Researcher: The surface this binder covers combines a helical face, the loop that follows it and the edge of a strand. It belongs to a BolA family transcriptional regulator from Nitrobacter sp. 62-13.

The target sequence is: MSSHPTDFQGSVIDALREAIEQQIDNSQARVDGGGGHFNIDVTSPVFAGMSTLERQRLVYGAIAHLMRGDRPPVHAVDSLKTRTPAAS

The starting design, a 91-residue minibinder, is: MIVKILEFLLKNLNSKVAIRILLYLIKKIKKEIKKNPNSERGKDMLEHLKKAYEILKKVKKEGGMTEEEEEKIFNLIMNLKYFIKDEEKKQ

How do they fit together?

Modeller: The binder's fourth helix lies along target L53, Q56, Y60, A64 and M67. Its third helix reaches target H37 and H75, and its first meets target L53 and R57. All structures here, and all judgments of whether a change helps binding, hurts it or leaves it alone, are computed rather than measured. Each candidate is compared with the parent, the best design up to that point.

Researcher: What does F74S/N79Q do in the binder's fourth helix?

Modeller: Predicted binding is stronger. F74 packed against target T52, L53 and Q56, whereas the small serine hydrogen-bonds to Q56. The longer Q79 keeps asparagine's hydrogen bonds to target Y60 and the V77 backbone. Binder M78 gains packing on target L53 and R57, perhaps using room the ring vacates, though binder E7 loses its salt bridge to R57. Neither change can take the credit alone, and both carry forward.

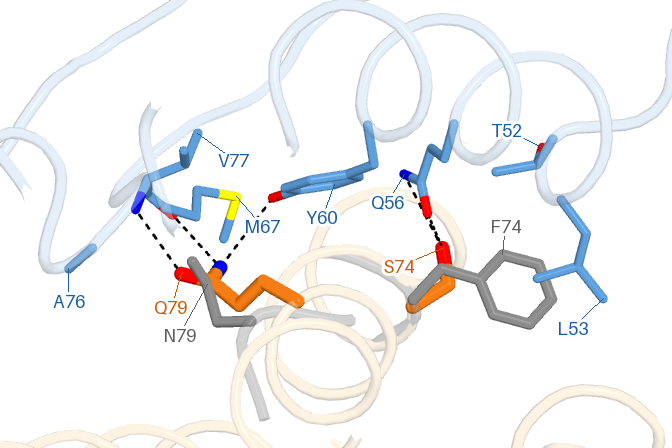
F74S/N79Q near target L53, Q56, Y60 and V77, with old side chains gray, new ones orange and target residues blue. In every panel, a dashed line is a polar contact in that particular model; a bond that most other predictions lack is treated as absent in the text.

Researcher: And D44A, in the third helix?

Modeller: It gives a predicted gain. The aspartate only grazed target H37 and H75, while alanine packs on H75. Binder E40 and R41 also gain backbone hydrogen bonds to target D70. Removing a charge that had no firm partner may let this helix settle against the loop. This candidate becomes the parent.

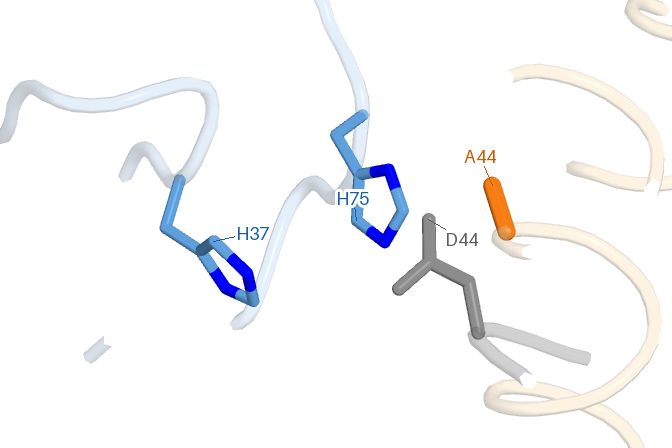
D44A beside target H37 and H75.

Researcher: What happens with L10K/R41Y?

Modeller: There is a large predicted loss. In the first helix, lysine still packs on target L53, but brings a charge to a hydrophobic contact. In the third, tyrosine keeps packing on target P72 and bonds to the D70 backbone, yet lacks arginine's salt bridge to D70 and hydrogen bond to G69. Either change could contribute, and the parent stays.

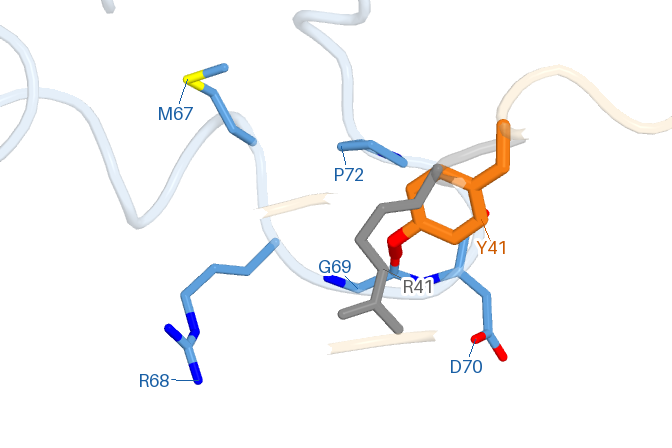
R41Y near target G69, D70 and P72.

Researcher: How does Y82I fare in the fourth helix?

Modeller: It is predicted to weaken binding, so it is dropped. The tyrosine ring spans target Y60, G61, A64 and M67, while isoleucine reaches only Y60 and M67. Glycine and alanine leave a shallow patch on a helix, which a flat ring probably covers better than a short, branched side chain.

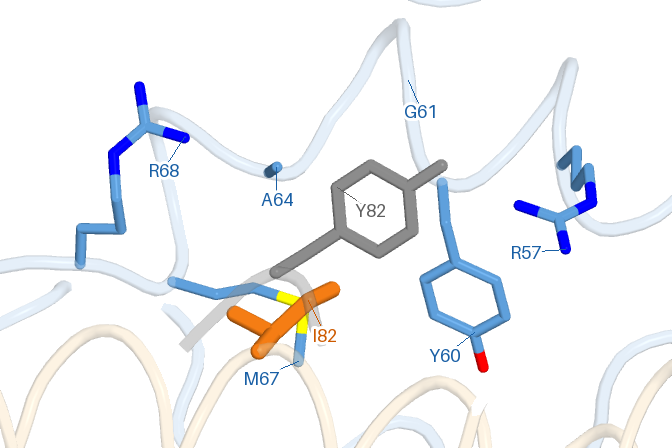
Y82I against target Y60, G61, A64 and M67.

Researcher: What about E40P/D86N?

Modeller: Predicted binding is weaker, and the parent is unchanged. E40, in the third helix, packed on target P5 and R71 and made a backbone hydrogen bond with D70. Proline packs on target H75 instead, and binder R41 loses its salt bridge. In the fourth helix, N86 gives up aspartate's contact with target R68. This candidate cannot separate the two effects.

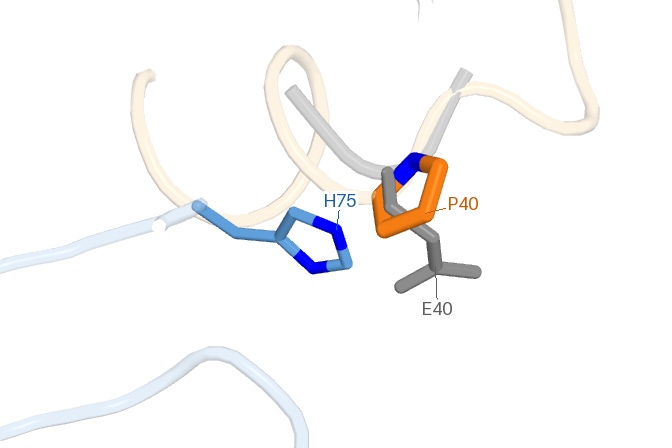
E40P near target H75, with the old binder overlaid on the new pose.

Researcher: Suppose the fourth helix carries Y82W/F83L.

Modeller: That is predicted to destabilize the complex greatly. Tryptophan covers target Y60, G61 and A64 but misses M67. F83 packed on target M67 and H75, whereas leucine only brushes M67. With both positions retreating from the methionine, a hydrophobic cluster seems to loosen. Neither change is kept.

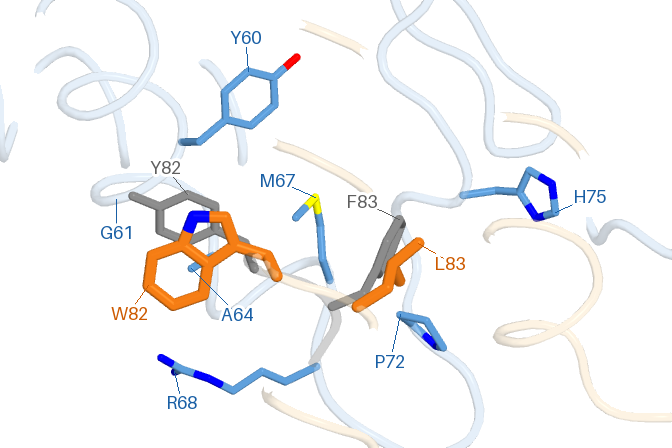
Y82W/F83L around target Y60, A64, M67 and H75.

Researcher: Where does R41K/A44Q leave the third helix?

Modeller: With a predicted loss, so the parent stands. Lysine retains the hydrogen bond to the target G69 backbone, but none of arginine's contacts with D70 or P72. Glutamine trades alanine's packing on target H75 for a hydrogen bond to H37 and packing on A76. Positive charge alone may not replace arginine's broad, branched tip, though the added bulk at 44 could also be responsible.

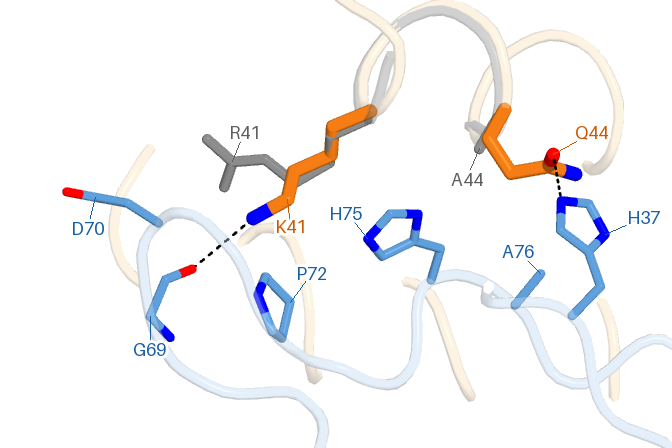
R41K/A44Q near target H37, G69, D70 and H75, with the old binder superimposed on the new pose.

Researcher: And R41Y by itself?

Modeller: Predicted binding weakens, and arginine stays. Here tyrosine finds no lasting contact with the target, and binder E40 and A44 also lose their hold on target D70, R71 and H75. R41 therefore appears to anchor this helix to the loop. The predicted loss was larger with L10K included, suggesting that lysine carries its own cost.

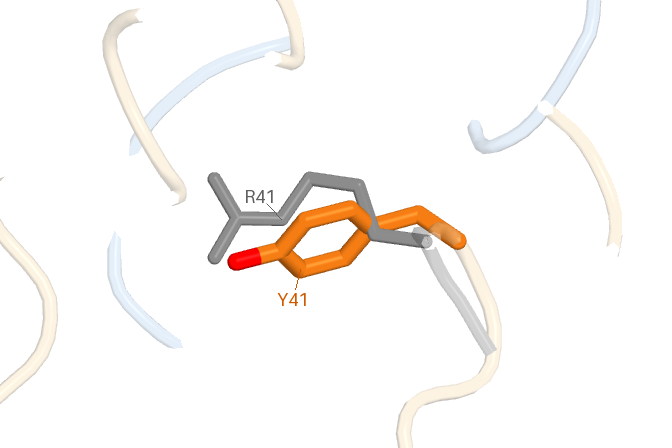
R41Y, with the old binder laid over the new pose and no target residue near enough to draw.

Researcher: What does M78F do in the fourth helix?

Modeller: Predicted binding is much weaker. Phenylalanine keeps methionine's packing on target L53, Q56 and Y60 and adds R57, while binder R41 loses its salt bridge to target D70. The local contacts don't explain so large a drop. Possibly a rigid ring fits less comfortably than flexible methionine, which the parent retains.

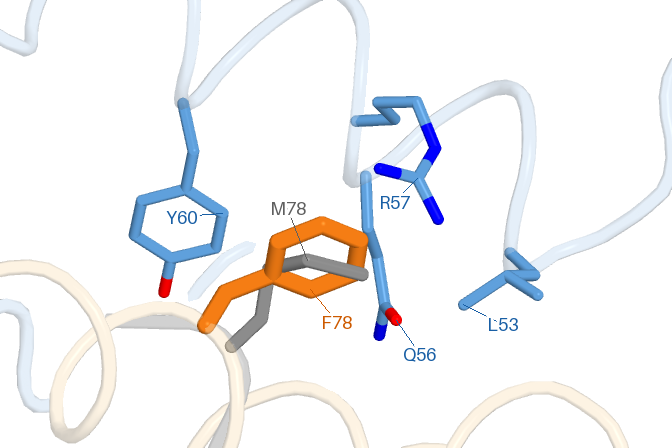
M78F among target L53, Q56, R57 and Y60.

Researcher: How about Q79N/F83V?

Modeller: The pair brings a large predicted loss and is set aside. Asparagine still touches target Y60 and bonds to the V77 backbone, but loses the hydrogen bond to Y60 and the packing glutamine has in this parent on M67 and V77. Valine hardly reaches target M67 or H75. Both side chains are shorter and probably leave the interface underfilled, though their shares are unknown.

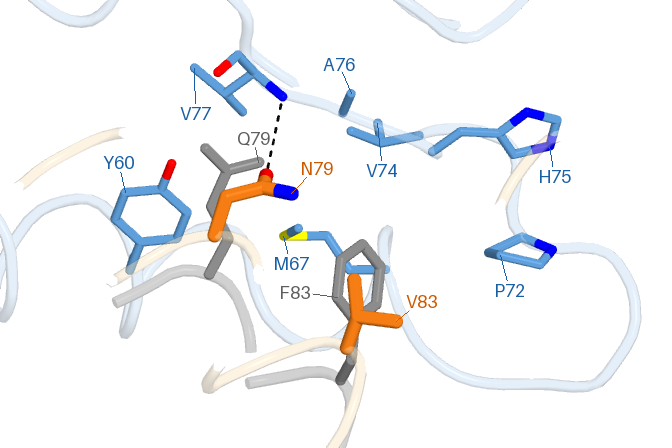
Q79N/F83V facing target Y60, M67, H75 and V77.

Researcher: What does D86N do alone?

Modeller: Predicted binding is essentially unchanged, so the parent keeps aspartate. Both residues pack on target R68, and the negative charge seems dispensable. That points to proline as the likelier cause of the E40P/D86N result.

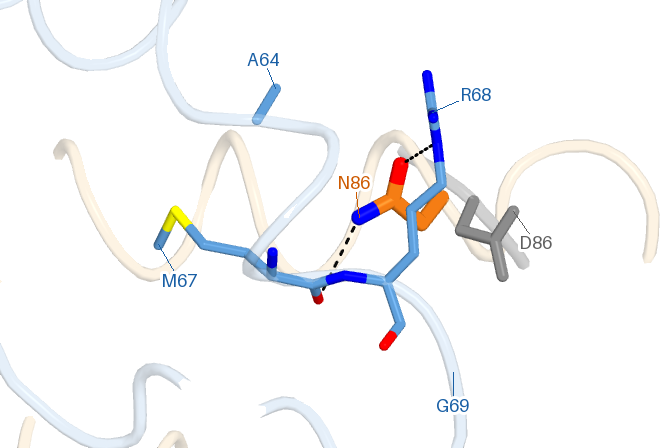
D86N beside target R68 and G69.

Researcher: What is the outcome for L10Y/Y82R?

Modeller: It is predicted to weaken binding sharply. Y10 packs on target L53 as leucine did, but R82 merely skims target A64 and M67 and leaves Y60 and G61. The binder shifts, losing contacts with target G69, D70 and R71. A charged, flexible chain looks ill suited to that nonpolar patch, although L10Y may contribute too. The parent remains.

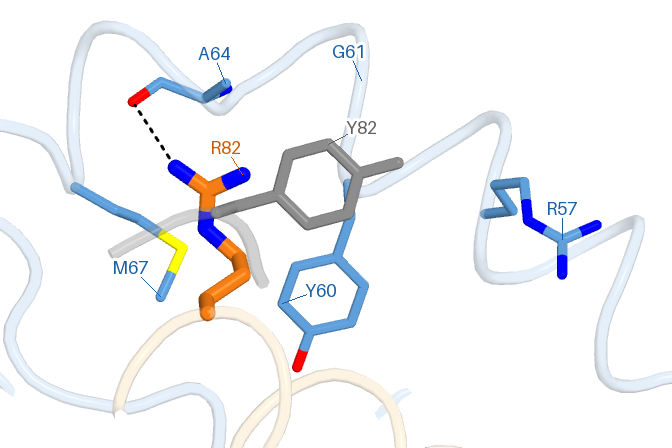
Y82R near target Y60, G61, A64 and M67.

Researcher: And E40P on its own?

Modeller: The change is predicted to destabilize the complex and is not kept. Proline makes no stable target contact, binder R41 loses its salt bridge and backbone bond to target D70, and binder A44 leaves target H75. Proline restricts the backbone and has no amide hydrogen to donate, so it may disturb the geometry that meets the loop.

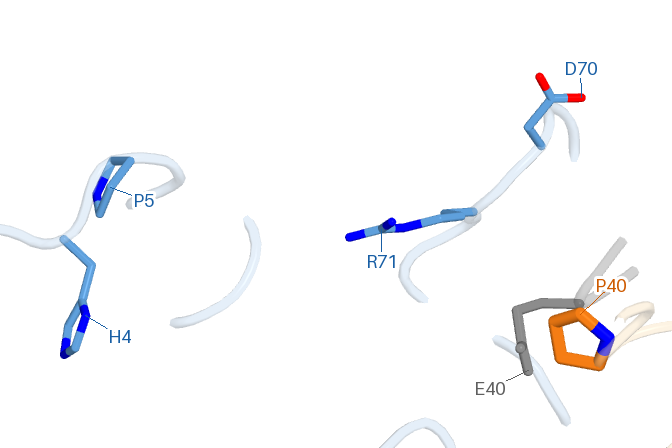
E40P near target P5, D70 and R71.

Researcher: What follows from N75Y/K81D in the fourth helix?

Modeller: A predicted loss, which leaves the parent in place. N75 hydrogen-bonded to target Y60 and the V77 backbone. Tyrosine packs on target Y60, D78, S79 and L80 and forms other hydrogen bonds, but loses the one to V77. D81 removes a positive charge near target R57 without gaining a partner. The binder shifts, and its L10 and E40 lose contacts. The bulky ring may push it out of position, but neither change is isolated.

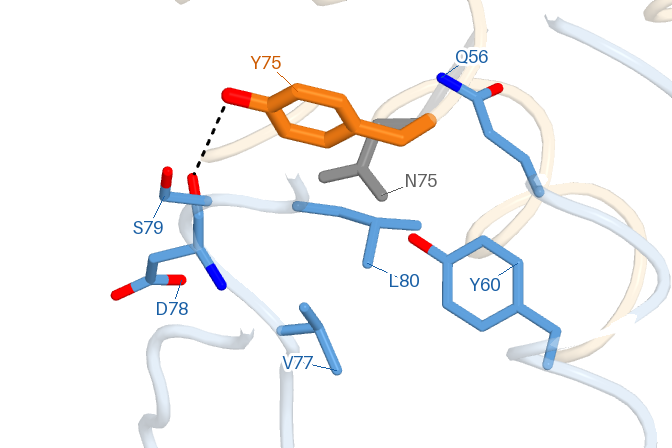
N75Y near target Y60, V77, D78 and L80.

Researcher: How does E47Q do in the third helix?

Modeller: Predicted binding is weaker despite the similar shape, so glutamate stays. E47 hydrogen-bonds to target H75, while glutamine only grazes target H37. Binder E40 and R41 also lose their backbone bonds to target D70. A carboxylate is a better hydrogen-bond acceptor than an amide, which may help hold this helix in place.

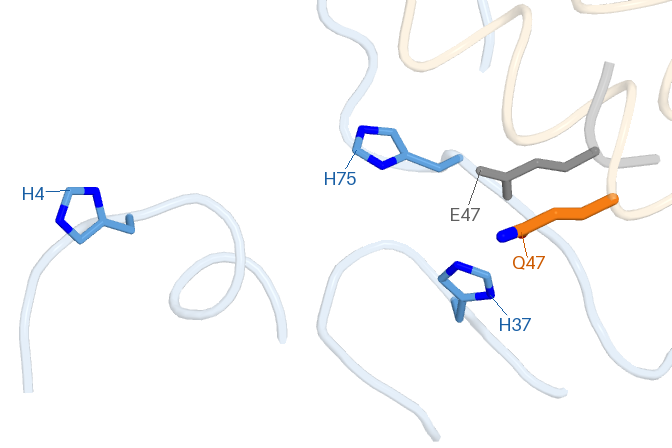
E47Q near target H37 and H75.

Researcher: And Y82W without a second change?

Modeller: It is predicted to weaken binding, and tyrosine stays. Tryptophan packs on target Y60 and A64 but misses G61 and M67, and binder E40 comes away from the loop. A larger ring seems to fit this patch less well. The steeper predicted loss with Y82W/F83L suggests that F83 matters too.

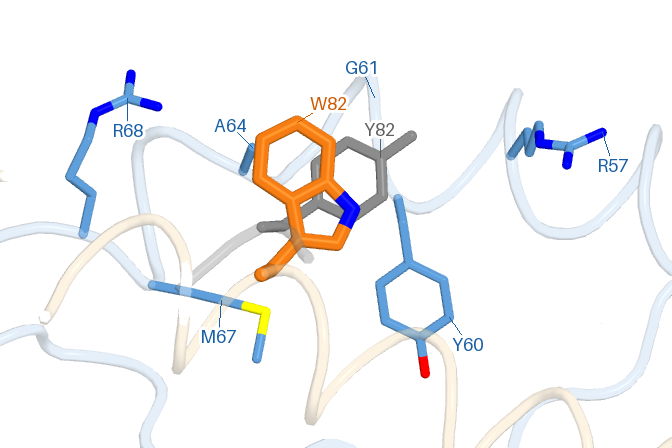
Y82W over target Y60, G61, A64 and M67.

Researcher: Which design comes out best overall?

Modeller: The one with D44A/F74S/N79Q. Its predicted binding is much stronger than the starting design's, and its interface is modelled with confidence, though real binding remains unknown.

Its sequence is: MIVKILEFLLKNLNSKVAIRILLYLIKKIKKEIKKNPNSERGKAMLEHLKKAYEILKKVKKEGGMTEEEEEKISNLIMQLKYFIKDEEKKQ

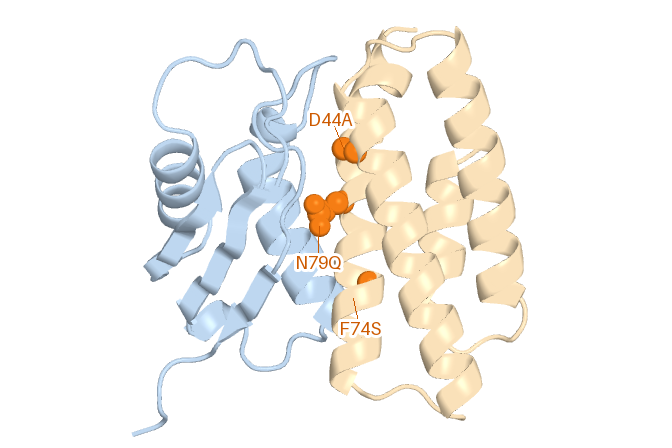
The final complex, with the target pale blue, the binder pale orange and the side chains changed from the start as orange spheres.

Researcher: So what does this target want from a binder?

Modeller: The predictions favor closely fitted packing on the target helix. That means flexible methionine at binder position 78 against target L53, Q56 and Y60, and tyrosine at 82 across target Y60, G61, A64 and M67. Paired changes also support phenylalanine at 83 against target M67 and H75, and more tentatively leucine at 10 against target L53. Beside these, the favored design has polar side chains: S74 bonding to target Q56, and N75 and Q79 to target Y60 and the V77 backbone, though none was varied alone.

At the target loop, the predictions favor arginine at binder 41 for G69, D70 and P72, a backbone at 40 that can bond to D70, and small alanine at 44 with glutamate at 47 for H75. Binder position 86 accepts aspartate or asparagine.

They argue against proline at 40, tyrosine at 41, phenylalanine at 78 and smaller side chains at 83. At 82, the branched, larger and charged replacements all fall short. Extra local contacts are no guarantee, since many candidates with weaker predicted binding also loosen the third helix's hold on target D70.